Substitutions in a nanobody against a Pseudomonas DUF3969 family protein

The target is a DUF3969 family protein from Pseudomonas: RVVKINLSPFLTLSNNRVTDGGWEMRLCYGIEASQAEGFLSIFVLGVLWSLKKGFINIEDAEGFIFKPATSKVVRDEFGFEELALLIDAGCELEDVKSLVFDKLDENIDTLIERVSHIVSAKTDGRGLIDKNIFLVNDGGE

The starting binder is a nanobody, numbered sequentially along its chain: QLQLVESGGGLVQAGGSMRLSCAASRNVELYLVGWHRQAPGKQRELVAKILLAAAEYADSVKGRFTISRDNTKNTVYLQMNSLKVEDTAVYYCAAKRPKQEDAYWGQGTQVTVSS

Modelled complex:
Amino acid sequence: RVVKINLSPFLTLSNNRVTDGGWEMRLCYGIEASQAEGFLSIFVLGVLWSLKKGFINIEDAEGFIFKPATSKVVRDEFGFEELALLIDAGCELEDVKSLVFDKLDENIDTLIERVSHIVSAKTDGRGLIDKNIFLVNDGGE
Amino acid sequence: QLQLVESGGGLVQAGGSMRLSCAASRNVELYLVGWHRQAPGKQRELVAKILLAAAEYADSVKGRFTISRDNTKNTVYLQMNSLKVEDTAVYYCAAKRPKQEDAYWGQGTQVTVSS
Repeated sequence: RVVKINLSPFLTLSNNRVTDGGWEMRLCYGIEASQAEGFLSIFVLGVLWSLKKGFINIEDAEGFIFKPATSKVVRDEFGFEELALLIDAGCELEDVKSLVFDKLDENIDTLIERVSHIVSAKTDGRGLIDKNIFLVNDGGE
Repeated sequence: QLQLVESGGGLVQAGGSMRLSCAASRNVELYLVGWHRQAPGKQRELVAKILLAAAEYADSVKGRFTISRDNTKNTVYLQMNSLKVEDTAVYYCAAKRPKQEDAYWGQGTQVTVSS
């Protein structure tokens, strides 16, 4: 059984069509259910490291994953309670930056450490070998 | 289900110090954990809160109270220094997921500051 994780809701890829009423293509991953939490946790870890290294800012990280709506889906639709809690905590990083900037780096490190634990616990197989990456065209509806 | 148990309250003279403990049944590092207090005839008010490494305080206790966490013991502390009679209250520990409304509450511990 394969769980399909659509990254379009988590990525603000604007294909702001100039093609006025044209179709939008979406990149999708098909992930086996046993690997879904691990896969999503690796994505979160990547966002956090990109933030830590300054490759993206907090607004970018929010666009990728750190929104309350995202944690709600992760908790309510997937049941990944610890990961959803971690995403919720990540939603506070903008407040940390604004109020206690000297603590921002430490808070990012804590999140990295905690999500790394989830990755280690939830990616015990090997599997993301072939494919399950595909484009979806909604037919212009 | 998260359970919280407060301890460390009691009677103390004004100017003294006291440390409250909030023992959690699981790790609360990713929770927003706070201390609230309710004096007789008053509404419950937030005293201090902590999430990850960031702490915030009510104006009335800044410089006197310090919130901290020991993740190896699943315990959040409130160090209260330079206590005043108006700090007399039942102190409650609360924990909630960030951005959620529902909170888990402890039973409270009485702090009485005598002049």

All structures and binding effects here are inferred by computation, and none is measured.

Round 1. Does L30V, in the nanobody's CDR1, cost us anything in binding?

Result: Yes, a great deal of predicted binding is lost, so the starting design remains our template. Its L30 rests against target L85, L86 and R114, while the variant cannot be placed reliably. Valine is also hydrophobic, but it is shorter and probably fails to reach across this patch.

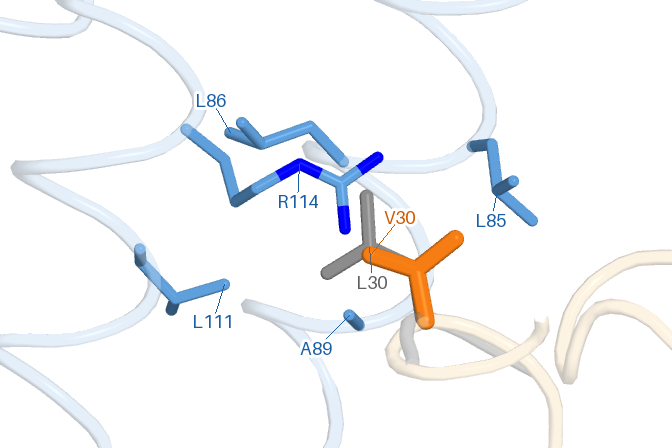
L30V laid onto the template's pose near target L85, L86 and R114, with the old side chain gray, the new one orange and target residues blue. These views use one predicted model apiece and draw its polar contacts as dashes; the description keeps to bonds found in a majority of the models.

Round 2. Good or bad for binding: E29D in CDR1 with R97Y in CDR3?

Result: Bad, by a wide predicted margin. In the template, binder E29 touches target T110 and forms a salt bridge with R114. Binder R97 pairs with target E81 and touches L85, but lies near the like-charged R75. The variant has no dependable pose, so we cannot tell which substitution does the harm.

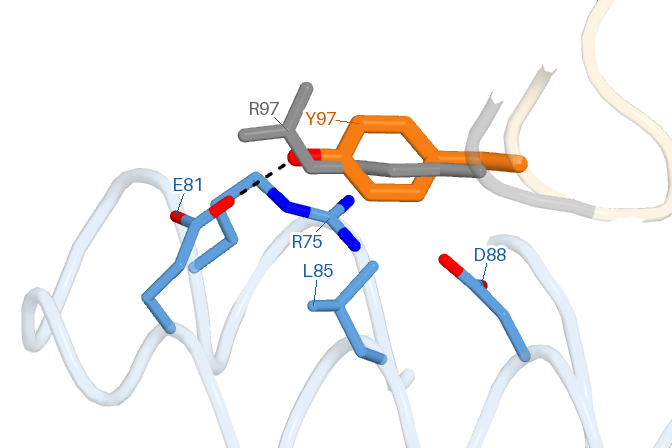
R97Y beside target R75, E81, L85 and D88.

Round 3. If the template acquires L52T in CDR2 and P98L in CDR3, which way does binding move?

Result: Steeply downward, the prediction says. Binder L52 lies against target N107, T110 and L111, and binder P98 against target D88, A89 and E92. No clear complex emerges for the variant. Threonine may offer too little hydrophobic surface, or leucine may crowd the target helix.

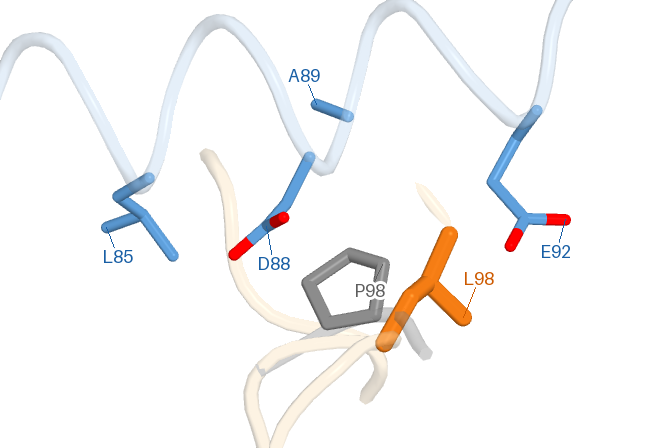
P98L overlaid on the template's pose, with target L85, D88, A89 and E92.

Round 4. Could you say whether R97S with P98A is a favourable change?

Result: Yes, strongly favourable in prediction, and this becomes the template. Binder S97 gives up arginine's salt bridge to target E81 and hydrogen bonds to R75 and D88. Binder A98 still meets target D88 and E92. Nearby, binder K99 gains contact with target P68 and D88, and binder Q100 with target R75. Relief of charge repulsion and a less constrained loop could both contribute.

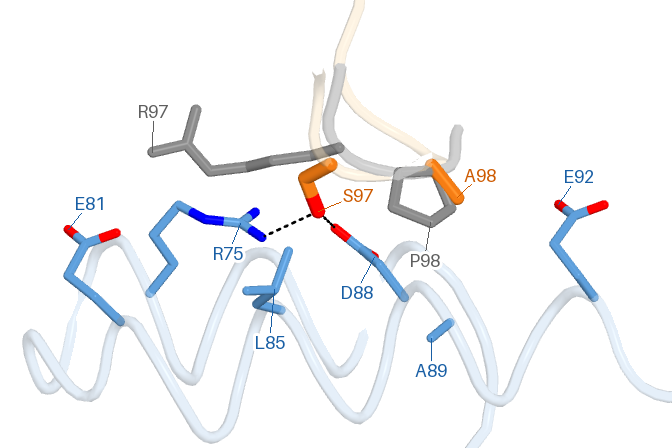
R97S and P98A among target R75, E81, D88 and E92.

Round 5. Do S97I and Q100R together cost us any binding?

Result: Yes, the computed loss is large. Isoleucine cannot make serine's hydrogen bonds to target R75 and D88, and arginine brings a positive charge where binder Q100 touches that same R75. Crowding and repulsion are both plausible, though the variant's placement is too uncertain to check.

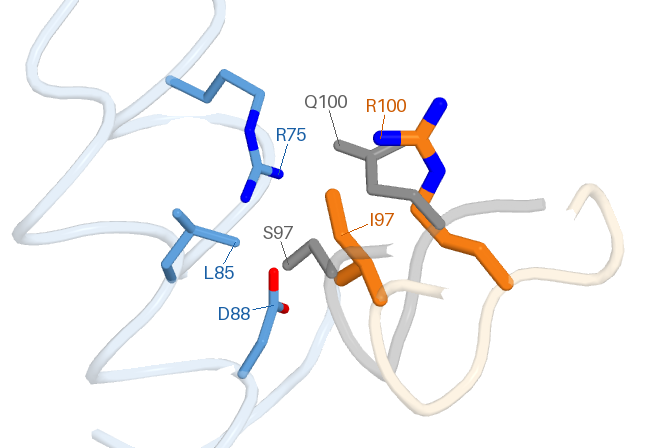
S97I and Q100R with target R75, L85 and D88.

Round 6. Is K99G with Q100S, both in CDR3, good or bad for binding?

Result: Bad, with a large predicted drop. Binder K99 stretches over target P68, D88 and C91 and forms a salt bridge with E92, whereas glycine only grazes D88. Binder S100 loses the contact with target R75. Binder E56 now reaches target L99, but that apparently cannot replace what the longer side chains supply.

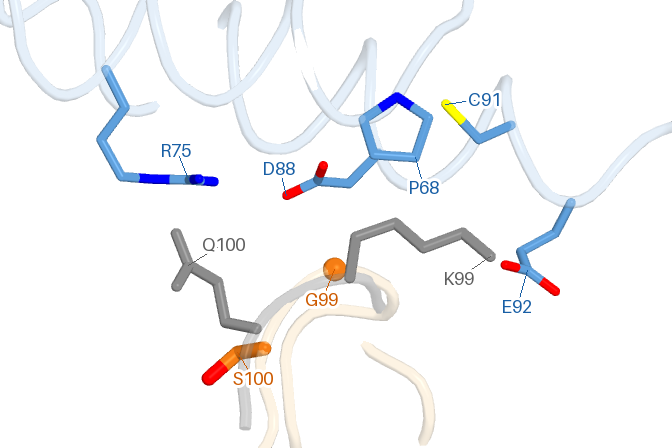
K99G and Q100S near target P68, R75, D88, C91 and E92.

Round 7. Suppose the template takes Y31F in CDR1 and L52K in CDR2: where does binding go?

Result: Far downward in prediction, with no trustworthy pose. Binder Y31 touches target L85, and phenylalanine keeps its ring but drops the hydroxyl. Lysine puts a charge where binder L52 meets target N107, T110 and L111. Burying that charge could be costly, but the pair does not isolate it.

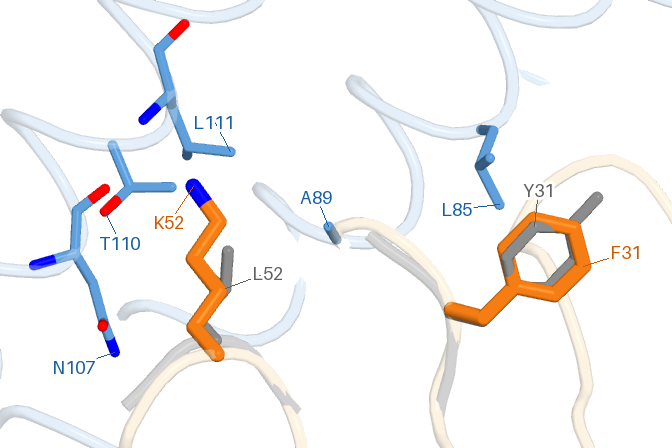
Y31F and L52K laid onto the template's pose, with target L85, N107, T110 and L111.

Round 8. Would you call L51Y with A53K, both in CDR2, favourable?

Result: No, it is predicted to be very unfavourable. Binder Y51 keeps leucine's contacts with target A89 and E92 and adds a hydrogen bond to the A89 backbone. Binder K53 retains the backbone hydrogen bond to target N107 but leaves K103. Elsewhere, binder L52 loses target T110 and L111, and binder S97 loses its bond to target R75. The larger side chains may gain locally while displacing the rest of the interface.

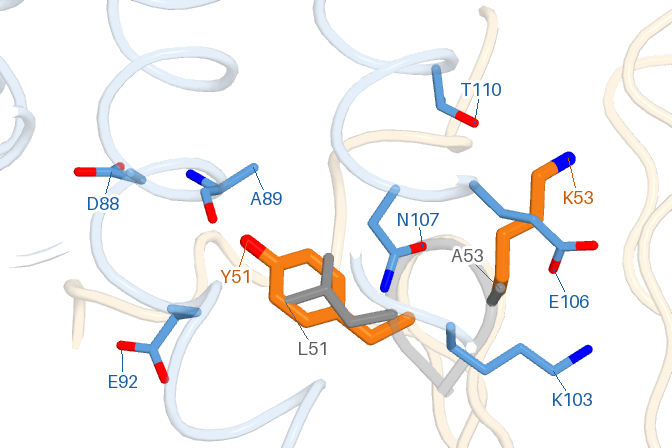
L51Y and A53K with target A89, E92, K103, E106 and N107.

Round 9. Is there a cost in binding for S97E with K99M?

Result: Yes, a heavy one is expected. Binder E97 trades serine's hydrogen bonds for a salt bridge with target R75 and contact with L85, but sits close to the negative D88. Binder M99 still covers target P68, D88 and C91, and touches E92 without lysine's salt bridge. Repulsion from target D88 may outweigh the new pairing, although methionine could share the blame.

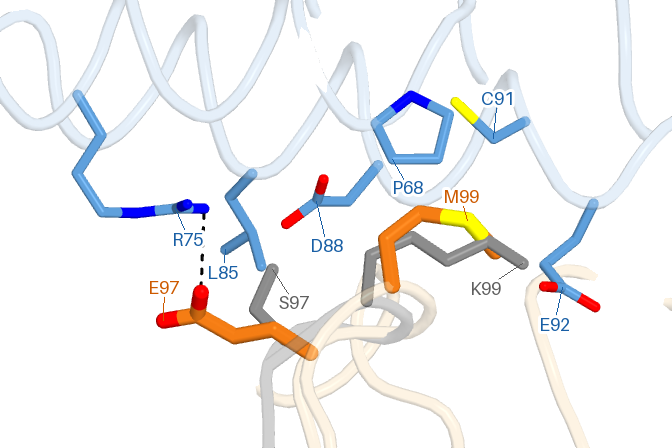
S97E and K99M beside target P68, R75, D88, C91 and E92.

Round 10. Good or bad for binding: S97A alone?

Result: Good. Predicted binding improves, and this is our new template. Serine's hydrogen bonds to target R75 and D88 disappear, and alanine only brushes those residues and L85. The contacts do not explain the gain. Perhaps those bonds fail to repay the cost of stripping water from the hydroxyl.

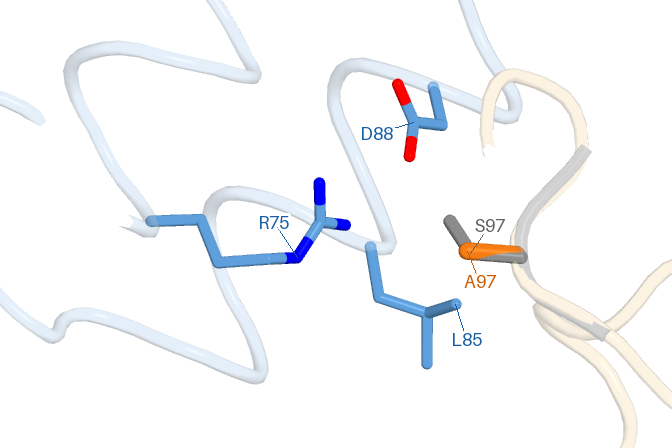
S97A next to target R75, L85 and D88.

Round 11. Imagine adding L52Y and A98H: in which direction does binding move?

Result: Sharply downward, as modelled. Binder L52 meets target N107, T110 and L111, while binder A98 sits against target D88 and E92. Both substitutions introduce rings, and either might be too bulky. With no convincing placement for the variant, that stays a conjecture.

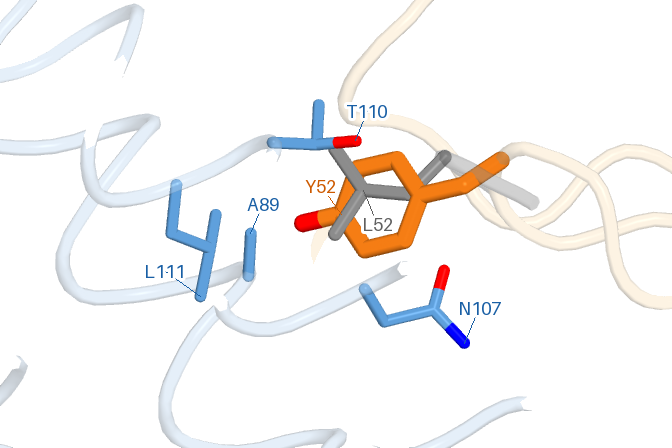
L52Y among target A89, N107, T110 and L111.

Round 12. May I ask whether A98P with Q100G favours binding?

Result: No, predicted binding is far weaker, and the pose is unresolved. Proline restores a backbone constraint where binder A98 meets target D88 and E92, and glycine removes the side chain that touches target R75. Either could change how CDR3 presents itself.

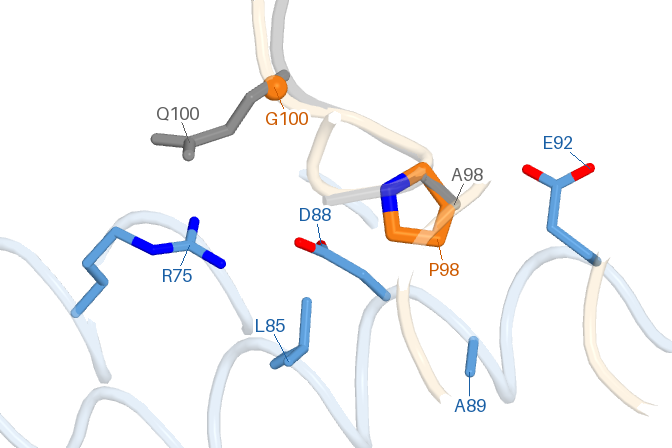
A98P and Q100G with target R75, D88, A89 and E92.

Round 13. Do we give up any binding with A53S and K99F?

Result: No, we gain predicted binding, and both enter the template. Binder S53 keeps the backbone hydrogen bond to target N107, adds one through its side chain, and touches K103 in place of E106. Binder F99 covers target P68, D88 and C91 without lysine's salt bridge to E92.

The neighbours shift too. Binder L30 gains target A89, binder L52 moves from target T110 and L111 to A89 and V96, and binder E29 loses its salt bridge to target R114. The added hydrogen bond and hydrophobic contact may outweigh the lost charge pairs, but neither substitution can be credited alone.

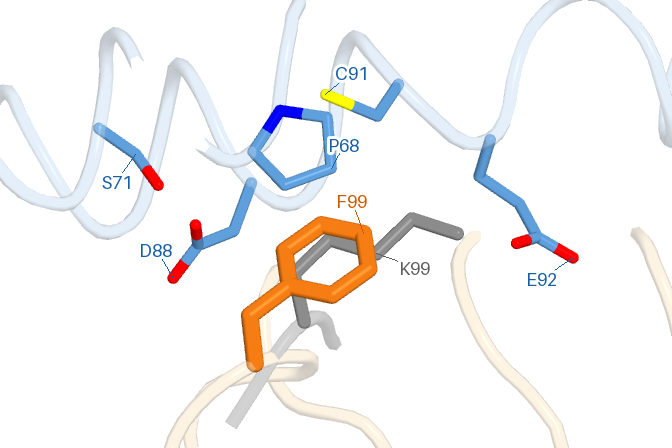
K99F near target P68, S71, D88, C91 and E92.

Round 14. Is S53L good or bad for binding?

Result: Bad, and the computed fall is large. Leucine touches target K103, E106 and N107, but the hydrogen bonds to N107 are gone. Binder E29 regains its salt bridge and binder E56 meets target L99, yet binder L30, L52 and A54 lose target A89, V96 and E92, respectively. A bulky hydrophobic group seems ill suited to this polar spot.

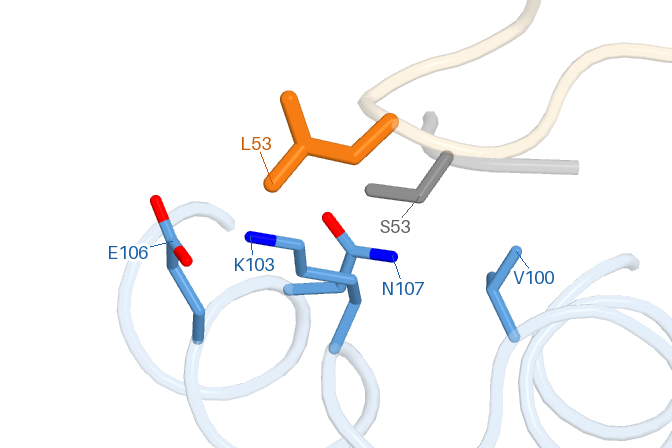
S53L beside target V100, K103, E106 and N107.

Round 15. If the template acquires L30T and L52Y, where does binding head?

Result: A long way down, by prediction, so the template stands. Binder L30 covers target L85, L86, A89 and R114, and binder L52 covers target A89, V96 and N107. The variant settles into no reliable arrangement. Threonine may be too short and polar for the first patch, or tyrosine too large for the second.

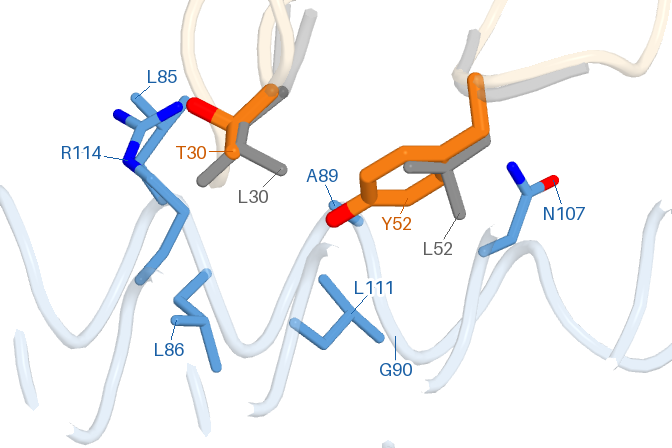
L30T and L52Y overlaid on the template's pose, with target L85, L86, A89, N107 and R114.

The best design overall comes from round 13. It carries A53S, R97A, P98A and K99F relative to the start, has a confidently modelled interface, and is predicted to bind far better.

Its sequence is: QLQLVESGGGLVQAGGSMRLSCAASRNVELYLVGWHRQAPGKQRELVAKILLSAAEYADSVKGRFTISRDNTKNTVYLQMNSLKVEDTAVYYCAAKAAFQEDAYWGQGTQVTVSS

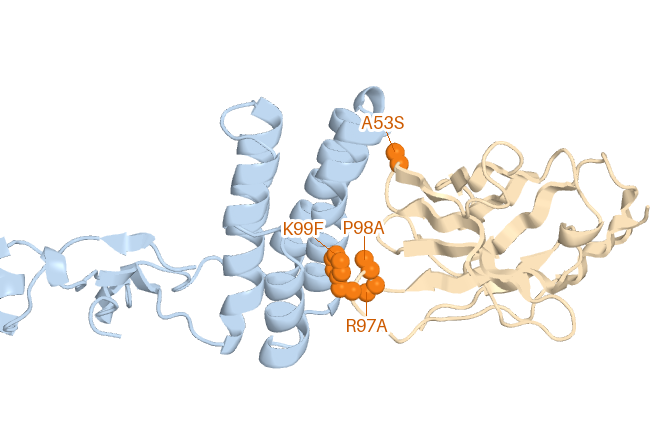
The final complex, with the target pale blue, the binder pale orange and side chains that differ from the start as orange spheres.

What, then, does this target want from a binder? The predictions favour hydrophobic contact along its helices: binder L30 and Y31 around target L85, binder L51, L52 and A54 around target A89, E92 and V96, and a substantial side chain such as F99 over target P68, D88 and C91. Leucine is preferred to valine at binder position 30. Every replacement of binder L52 also fares poorly, though always alongside another substitution. Polar contacts complete the interface, with binder N27, E29 and S53 hydrogen bonding to target R114, T110 and N107, respectively, and binder Q100 resting against target R75.

The predictions also favour small residues at binder positions 53, 97 and 98, with serine, alanine and alanine the best combination tried. They argue against bulk at 53 and, on the evidence of paired substitutions, against bulk or charge at 97, proline or large residues at 98, and trimming 99 and 100 together. An added salt bridge or hydrogen bond does not by itself promise better predicted binding, so judge each by the charges around it and the contacts it displaces.